Scientist: The surface this nanobody covers is a largely hydrophobic patch, formed by a helix and neighbouring loops, on the RRM domain of the probable U2 small nuclear ribonucleoprotein B'' from Schizosaccharomyces pombe.

The target sequence is: NTLYVNNLNDKINKNDLRTALYMLFSTYGTVVDIVALKTPKMRGQAHVVFFDPSAAAIAMKALKNFIFFGKEMKIQYAHS

The starting nanobody is: QVQLQQSGGGLVQAGGSLRLSCAASGRIVKFMIFGWFRQAPGKEREFVGGISWGSGSTTYADSVRGRFTISRDDAKATVYLQMNSLKPEDTAVYYCATSFGYIVTRDESQYIIWGQGTQVTVSS

Modelled complex:
């Protein structure tokens, strides 16, 4: 019930990115957590954790090809 | 989350003016953009103009440039569309919408939250 999101604009302030992701994904359901690290390996990536798995499916469909801060956001289900 | 409540529509004579309001409830952040769109009967919805919340920068469709002005009131969390020199072809349902970004986009598919729509009718 976690989405893995990548191809995010890594020039965006980490806190602004977390806030924007929270507000965006909350459109589709209750967001429990967002993990976005700016380490070289984790840059441009985030995990979005929904309370309800159905919200994750809705968000993935709704945000296909969505341009987020100038870059097309890529979304897939996270393993584990 | 953010919701948009529209007001200010109605019937007006050609050459007249009207101001539409788009009040946002919930948190507004500097990296939001707001767009105005309109849909006339039997036509596709089209971009009218928009504003970047953080910078205040505005963008307009050619058909309304010079006649329509977009502004914001930070304290009221409200975006305005001031429409002057109205023409019958401006008759449409007007929508405000919001998304995240620093630069206004004309692509309606990039807007995630939409207001309920406001009818504007311009009679000759």
């Amino acid at each position: 019930n976690t989405l893995y999101v990548n191809n995010l604009n890594d020039k965006i302030n980490k806190n602004d990115l977390r806030t924007a992701l929270y507000m965006l994904f909350s459109t589709y359901g209750t967001v429990v957590d967002i993990v976005a690290l700016k380490t070289p390996k984790m840059r441009g990536q985030a995990h979005v954790v929904f309370f309800d798995p159905s919200a994750a499916a809705i968000a993935m469909k709704a945000l296909k090809n969505f341009i987020f801060f100038g870059k097309e956001m890529k979304i897939q289900y996270a393993h584990s | 989350q953010v919701q948009l409540q529209q007001s200010g529509g109605g019937l007006v004579q050609a050459g007249g003016s009207l101001r539409l309001s788009c009040a946002a409830s919930g948190r507004i952040v500097k990296f939001m953009i707001f767009g105005w769109f309109r849909q006339a009967p039997g036509k596709e919805r089209e971009f009218v103009g928009g504003i970047s919340w953080g910078s205040g920068s505005t963008t307009y469709a050619d058909s309304v440039r010079g006649r329509f002005t977009i502004s914001r009131d930070d304290a009221k969390a409200t975006v305005y569309l001031q429409m002057n020199s109205l023409k019958p072809e401006d008759t449409a349902v007007y929508y405000c919408a919001t998304s995240f970004g620093y630069i206004v986009t004309r692509d309606e598919s990039q807007y995630i939250i939409w207001g309920q729509g406001t009818q504007v009718t311009v009679s000759s």

How do they meet?

Colleague: Numbering runs sequentially along each chain, without an antibody scheme. In the binder's CDR1, Arg27 and Val29 lie against target Met23, Lys30 forms a salt bridge with Asp16, and Phe31 covers Asp16, Thr19, Ala20 and Phe69. In CDR3, Phe100 meets target Met23, Leu24 and Phe68, Tyr102 meets Ile12 and Phe69, Gln110 hydrogen-bonds to the Ile67 backbone, and Ile112 rests on Leu24 and Phe66. All structures and binding effects here are computed, not measured, and may be mistaken.

Scientist: Each step is compared with the parent, the best design so far. What does R27S+Y102E do?

Colleague: Predicted affinity is lower. Ser27 only grazes target Met23, and Glu102 mostly loses the ring's contact with Ile12 and Phe69. A carboxylate probably suits those nonpolar neighbours poorly, though either mutation could be responsible.

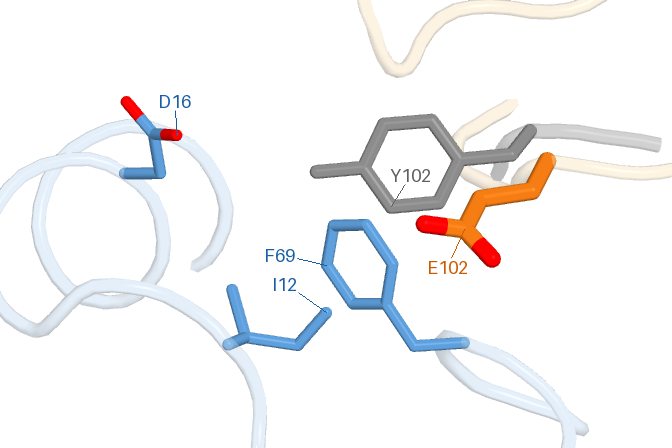
Y102E near target Ile12, Asp16 and Phe69, with the old side chain gray, the new one orange and target residues blue. Here and below, any dashes link polar atoms that lie close in one sampled model; a bond that most other predictions lack is treated as absent in the text.

Scientist: And D107R, in CDR3?

Colleague: Predicted binding is improved, so Arg107 is carried forward. Asp107 has no lasting contact with the target, and arginine merely brushes Ile67, which does little to explain the gain.

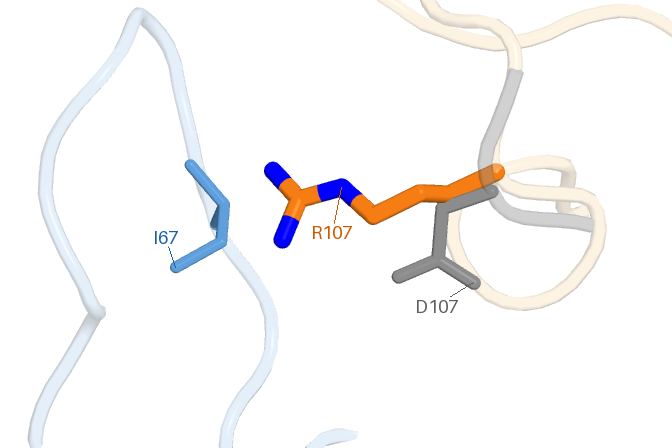
D107R beside target Ile67.

Scientist: What about V29L+Q110D?

Colleague: The modelled interface deteriorates sharply. Leu29 still meets target Met23, but Asp110 loses both the packing and the backbone hydrogen bond at Ile67. Binder Phe100 gains Ala20 and Phe69, while Arg27, Tyr102 and Ile112 lose contacts, suggesting a shifted pose.

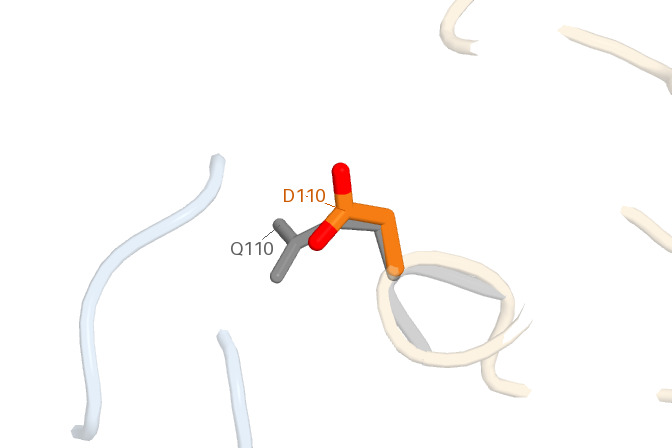
Q110D, with the old binder laid onto the new pose and no target residue near enough to draw.

Scientist: How does F100Y fare?

Colleague: It is predicted to be advantageous and joins the parent. The ring stays against target Met23 and Leu24 but gives up Phe68. No hydrogen bond appears for the added hydroxyl, so the contacts leave the benefit unexplained.

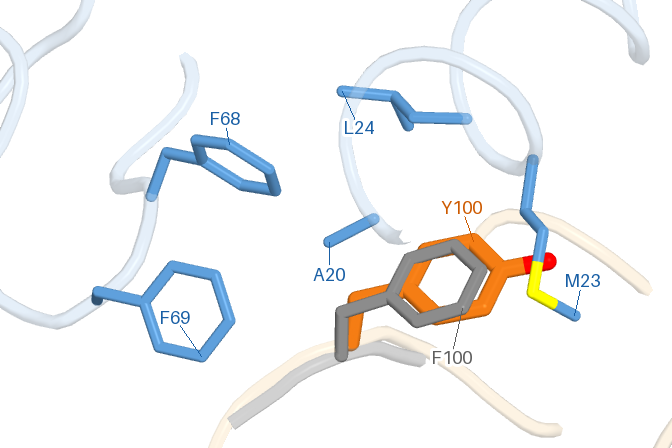
F100Y among target Ala20, Met23, Leu24, Phe68 and Phe69.

Scientist: What happens with G101Q+I103P?

Colleague: The modelled interface improves, and both are kept. Gly101 hardly reaches target Phe69, whereas Gln101 lies against Phe66, Phe68 and Phe69 and hydrogen-bonds to the Phe69 backbone. Pro103 adds a faint touch on Gly70 and may stiffen CDR3. Binder Phe31 also gains Met23 as Arg27 slips off it. The glutamine looks useful, but its share cannot be separated from the proline's.

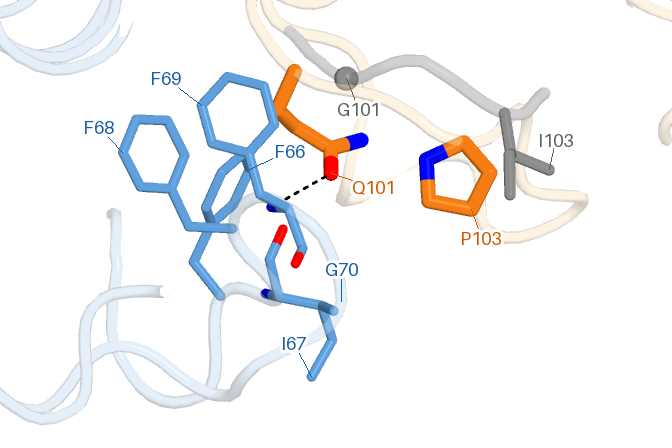
G101Q+I103P along target Phe66, Ile67, Phe68, Phe69 and Gly70.

Scientist: And K30G+Y100F?

Colleague: Predicted binding is essentially unchanged, and the parent stays. Gly30 gives up the salt bridge to target Asp16, while Phe100 keeps Met23 and Leu24. The bridge may therefore be dispensable, although the paired mutations could mask each other.

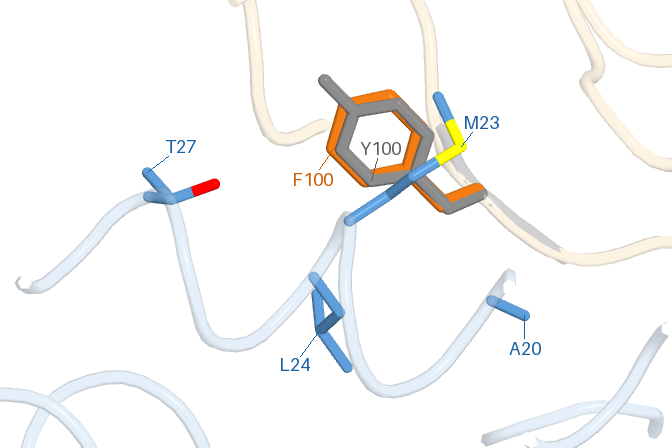
Y100F near target Ala20, Met23, Leu24 and Thr27.

Scientist: What does Y100W do?

Colleague: It is expected to reduce affinity. Tryptophan still covers target Met23 and Leu24, but binder Phe31 loses Met23. The larger ring may disturb the packing around it.

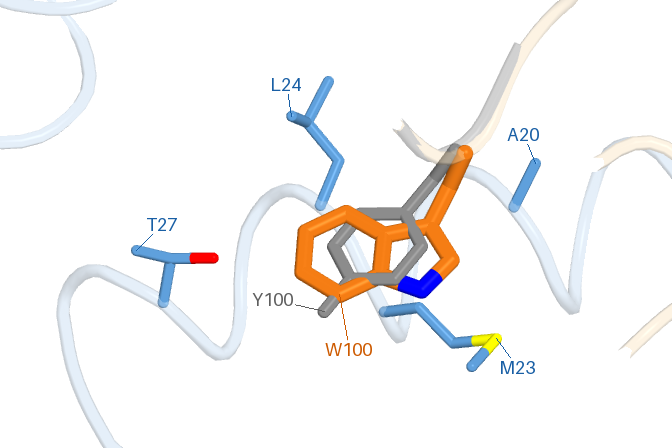
Y100W with target Ala20, Met23, Leu24 and Thr27.

Scientist: And Y100L?

Colleague: Predicted affinity is much lower. Leucine keeps target Met23 and Leu24, yet binder Phe31 loses Met23, Tyr102 loses Ile12, and Ile112 loses Thr27, which it reaches in the parent. A flat ring at position 100 may help seat both loops in a way that hydrophobicity alone cannot.

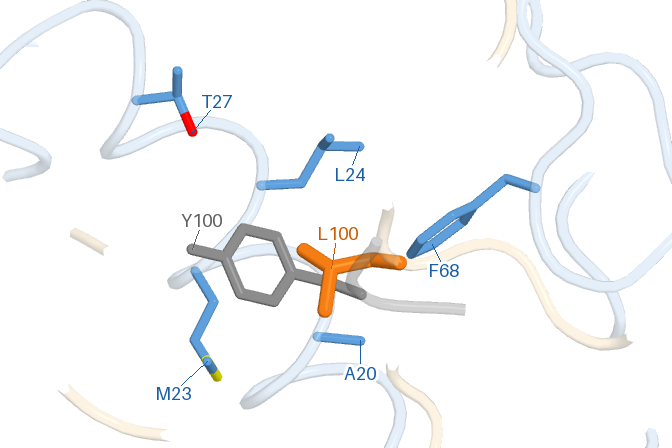
Y100L among target Ala20, Met23, Leu24, Thr27 and Phe68.

Scientist: What comes of I112L?

Colleague: Predicted binding is reduced. Ile112 spans target Leu24, Thr27 and Phe66, while leucine retains only Leu24. The two are the same size, so the position of the branch probably matters.

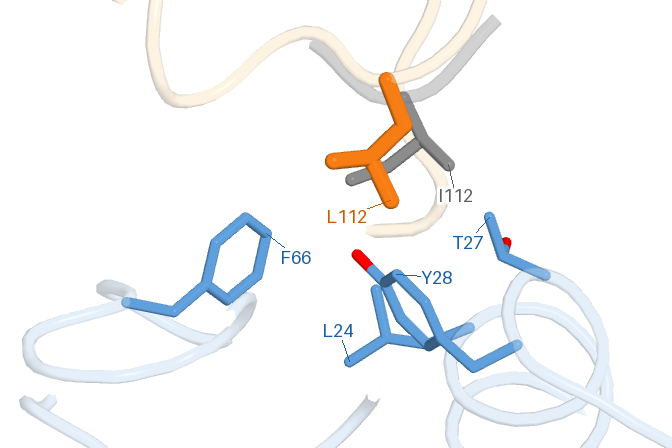
I112L facing target Leu24, Thr27, Tyr28 and Phe66.

Scientist: How about Y100M+Q110D?

Colleague: The pair is predicted to be severely damaging. Met100 holds target Met23 but not Leu24. Asp110 loses the Ile67 hydrogen bond and only skims Phe66 and Ile67, where glutamine fits closely. Binder Gln101 picks up a bond to the Ile67 backbone but loses Phe66, and Phe31 and Ile112 also shed contacts.

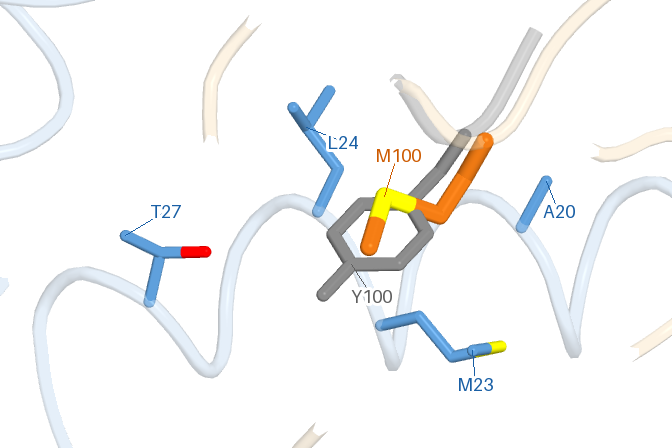
Y100M near target Ala20, Met23, Leu24 and Thr27.

Scientist: And Y100H?

Colleague: Predicted affinity is lower. Histidine keeps target Met23 and Leu24, so the contacts offer no clear cause. Its smaller, more polar ring may cover them less favorably.

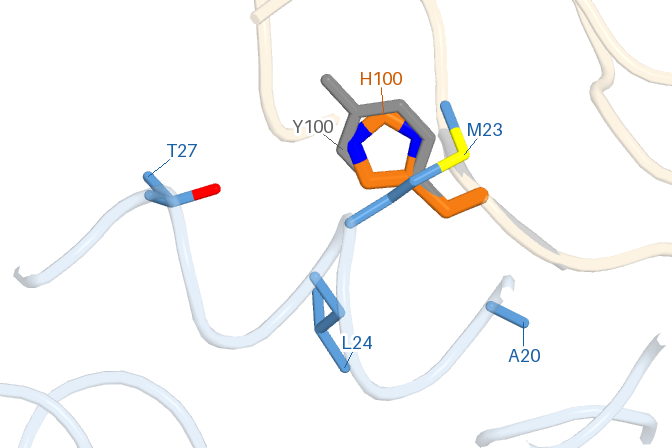
Y100H beside target Ala20, Met23, Leu24 and Thr27.

Scientist: What does V29P+Y100R give?

Colleague: Predicted binding is greatly reduced, and no reliable bound arrangement emerges. Both original residues lie against target Met23. Proline could distort CDR1, and arginine would bring charge to a nonpolar surface, but neither explanation is tested separately.

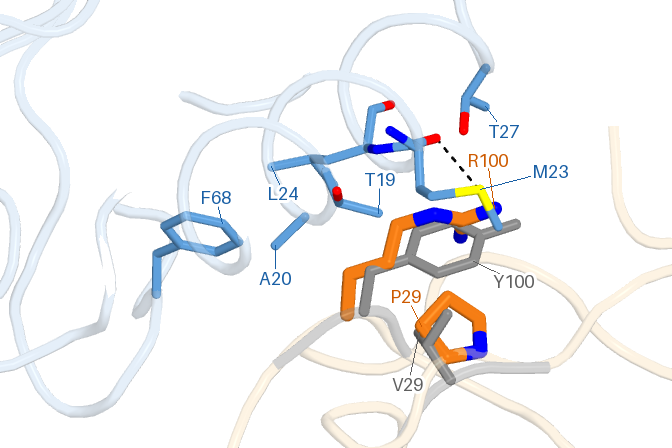
V29P+Y100R with target Thr19, Ala20, Met23, Leu24, Thr27 and Phe68.

Scientist: And Q110D alone?

Colleague: It is expected to reduce affinity markedly. Again the bond to target Ile67 goes, and contact with Phe66 and Ile67 fades. Aspartate is shorter than glutamine and lacks its amide hydrogen-bond donor, which plausibly accounts for this. Binder Gln101 bonds to Ile67 instead, without a rescue, while losing Phe66, and Phe31 loses Met23. This mutation could explain much of the loss in both earlier pairs containing it.

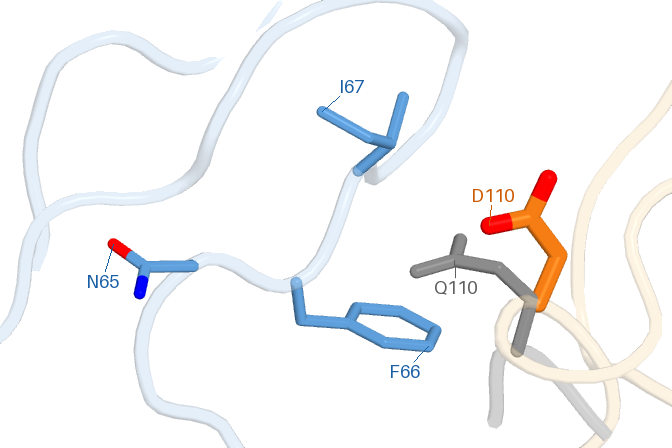
Q110D next to target Asn65, Phe66 and Ile67.

Scientist: What about F31E+S109G?

Colleague: The modelled interface deteriorates badly, leaving the binder's placement uncertain. Phe31 bridges the target's helix and Phe69, and glutamate would replace that ring with a negative charge near Asp16. Ser109 only brushes Phe66, so position 31 is the likelier cause, though glycine could also loosen CDR3.

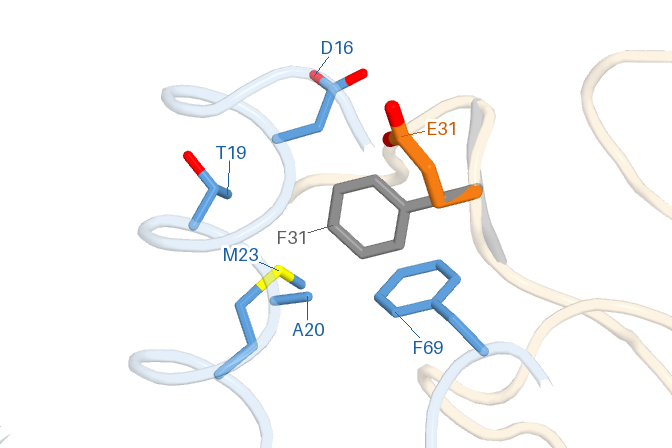
F31E, with the variant laid onto the earlier design's pose, near target Asp16, Thr19, Ala20, Met23 and Phe69.

Scientist: How does Y100K do?

Colleague: Predicted affinity is far lower, again without a dependable pose. Trading the ring on target Met23 and Leu24 for a charged chain is enough by itself, probably because burying a charge there is costly.

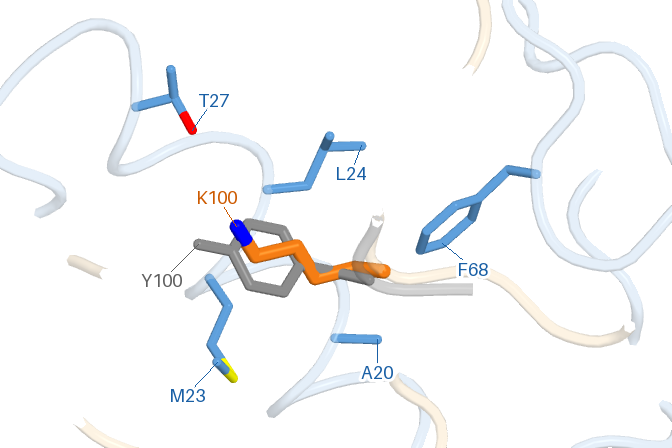
Y100K among target Ala20, Met23, Leu24, Thr27 and Phe68.

Scientist: And Y100I?

Colleague: That is predicted to be damaging. Isoleucine keeps target Met23 but swaps Leu24 for Ala20. Binder Arg27 regains Met23, while Phe31, Tyr102 and Ile112 lose the same contacts as with leucine. This again suggests the ring supports the wider interface.

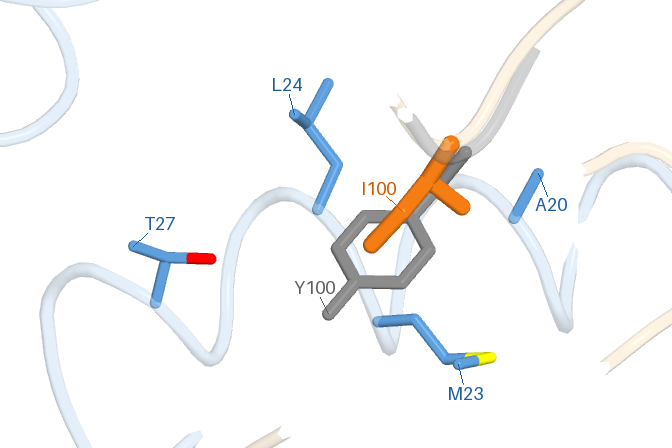
Y100I with target Ala20, Met23, Leu24 and Thr27.

Scientist: What follows from Y100M+Y102R?

Colleague: Predicted binding is strongly reduced. Met100 lets go of target Leu24, and Arg102 loses Ile12 and scarcely meets Phe69. Binder Phe31 loses Met23 and Ile112 loses Thr27. Both mutations remove a ring from nonpolar partners, so both may contribute.

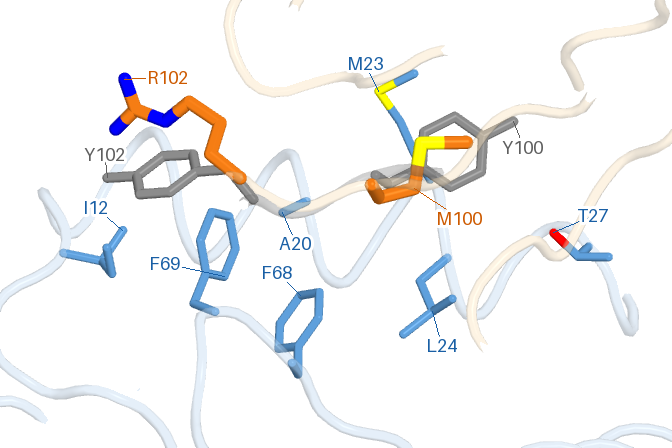
Y100M+Y102R near target Ile12, Ala20, Met23, Leu24, Thr27, Phe68 and Phe69.

Scientist: And V29I+Y102H?

Colleague: The modelled interface deteriorates substantially. Ile29 keeps target Met23 and adds Thr19, while binder Phe31 loses Met23. His102 retains Phe69 but not Ile12. Histidine may be too small to span that pair, or isoleucine may crowd CDR1.

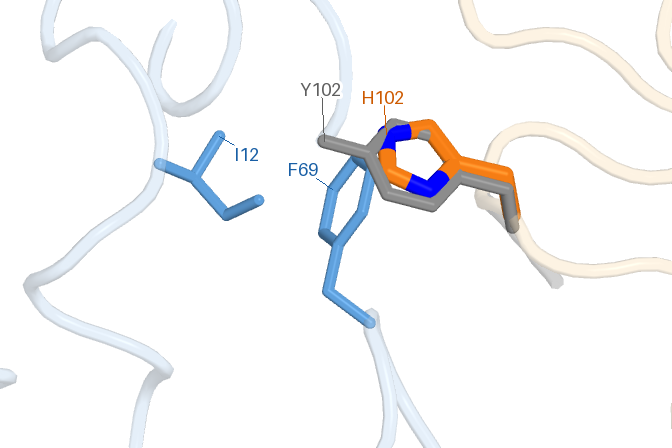
Y102H beside target Ile12 and Phe69.

Scientist: What does R27L+I112V do?

Colleague: Predicted affinity is lower. Position 27 has only glancing contact before and after. Val112 keeps target Leu24 but loses Thr27 and Phe66, and binder Phe31 loses Met23. Valine branches like isoleucine but is shorter, so reach may matter too, although Leu27 could share the blame.

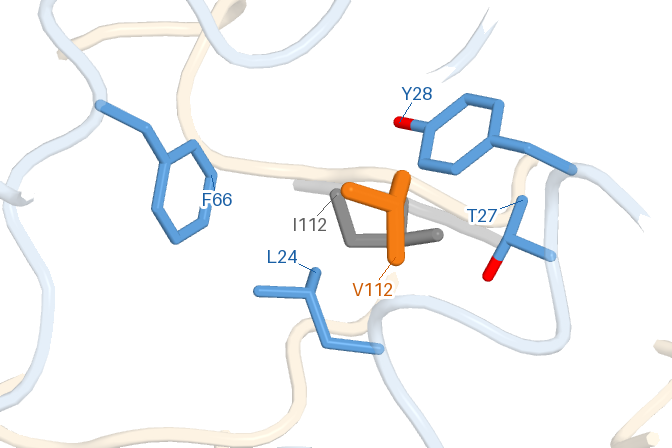
I112V facing target Leu24, Thr27, Tyr28 and Phe66.

Scientist: Which design comes out best overall?

Colleague: The one carrying F100Y+G101Q+I103P+D107R. Its predicted binding is much improved over the start, and its interface is modelled with confidence.

Its sequence is: QVQLQQSGGGLVQAGGSLRLSCAASGRIVKFMIFGWFRQAPGKEREFVGGISWGSGSTTYADSVRGRFTISRDDAKATVYLQMNSLKPEDTAVYYCATSYQYPVTRRESQYIIWGQGTQVTVSS

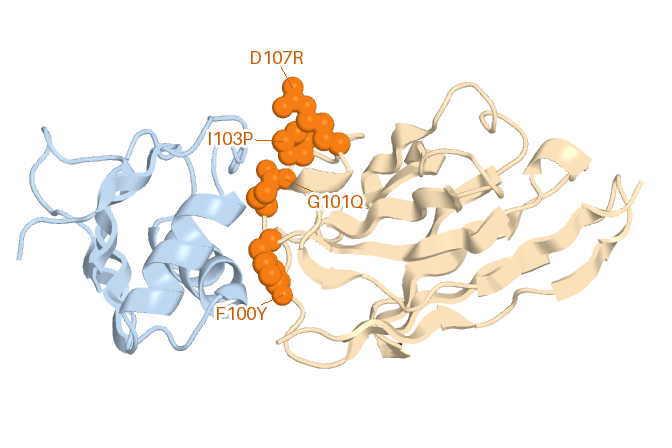
The final complex, with the target pale blue, the binder pale orange and side chains that differ from the start as orange spheres.

Scientist: So what does this target want from a binder?

Colleague: The predictions favor shape-matched hydrophobic cover, with neutral amides bonding to the backbone of the target's loop. Binder position 100 prefers tyrosine over Met23 and Leu24, with phenylalanine close behind. Gln110 anchors the Ile67 backbone, and Ile112 fits between Leu24, Thr27 and Phe66. Gln101, paired with Pro103, reaches the loop's phenylalanines and the Phe69 backbone. Arg107 helps for unclear reasons.

They also favor keeping Val29 on Met23, Phe31 across the helix and Phe69, and Tyr102 on Ile12 and Phe69, though those positions change only in combinations. The Lys30 salt bridge appears less important. They argue against charged, aliphatic, oversized or histidine side chains at 100, aspartate at 110 and leucine at 112, and more tentatively against charges at 31 or 102 and valine at 112.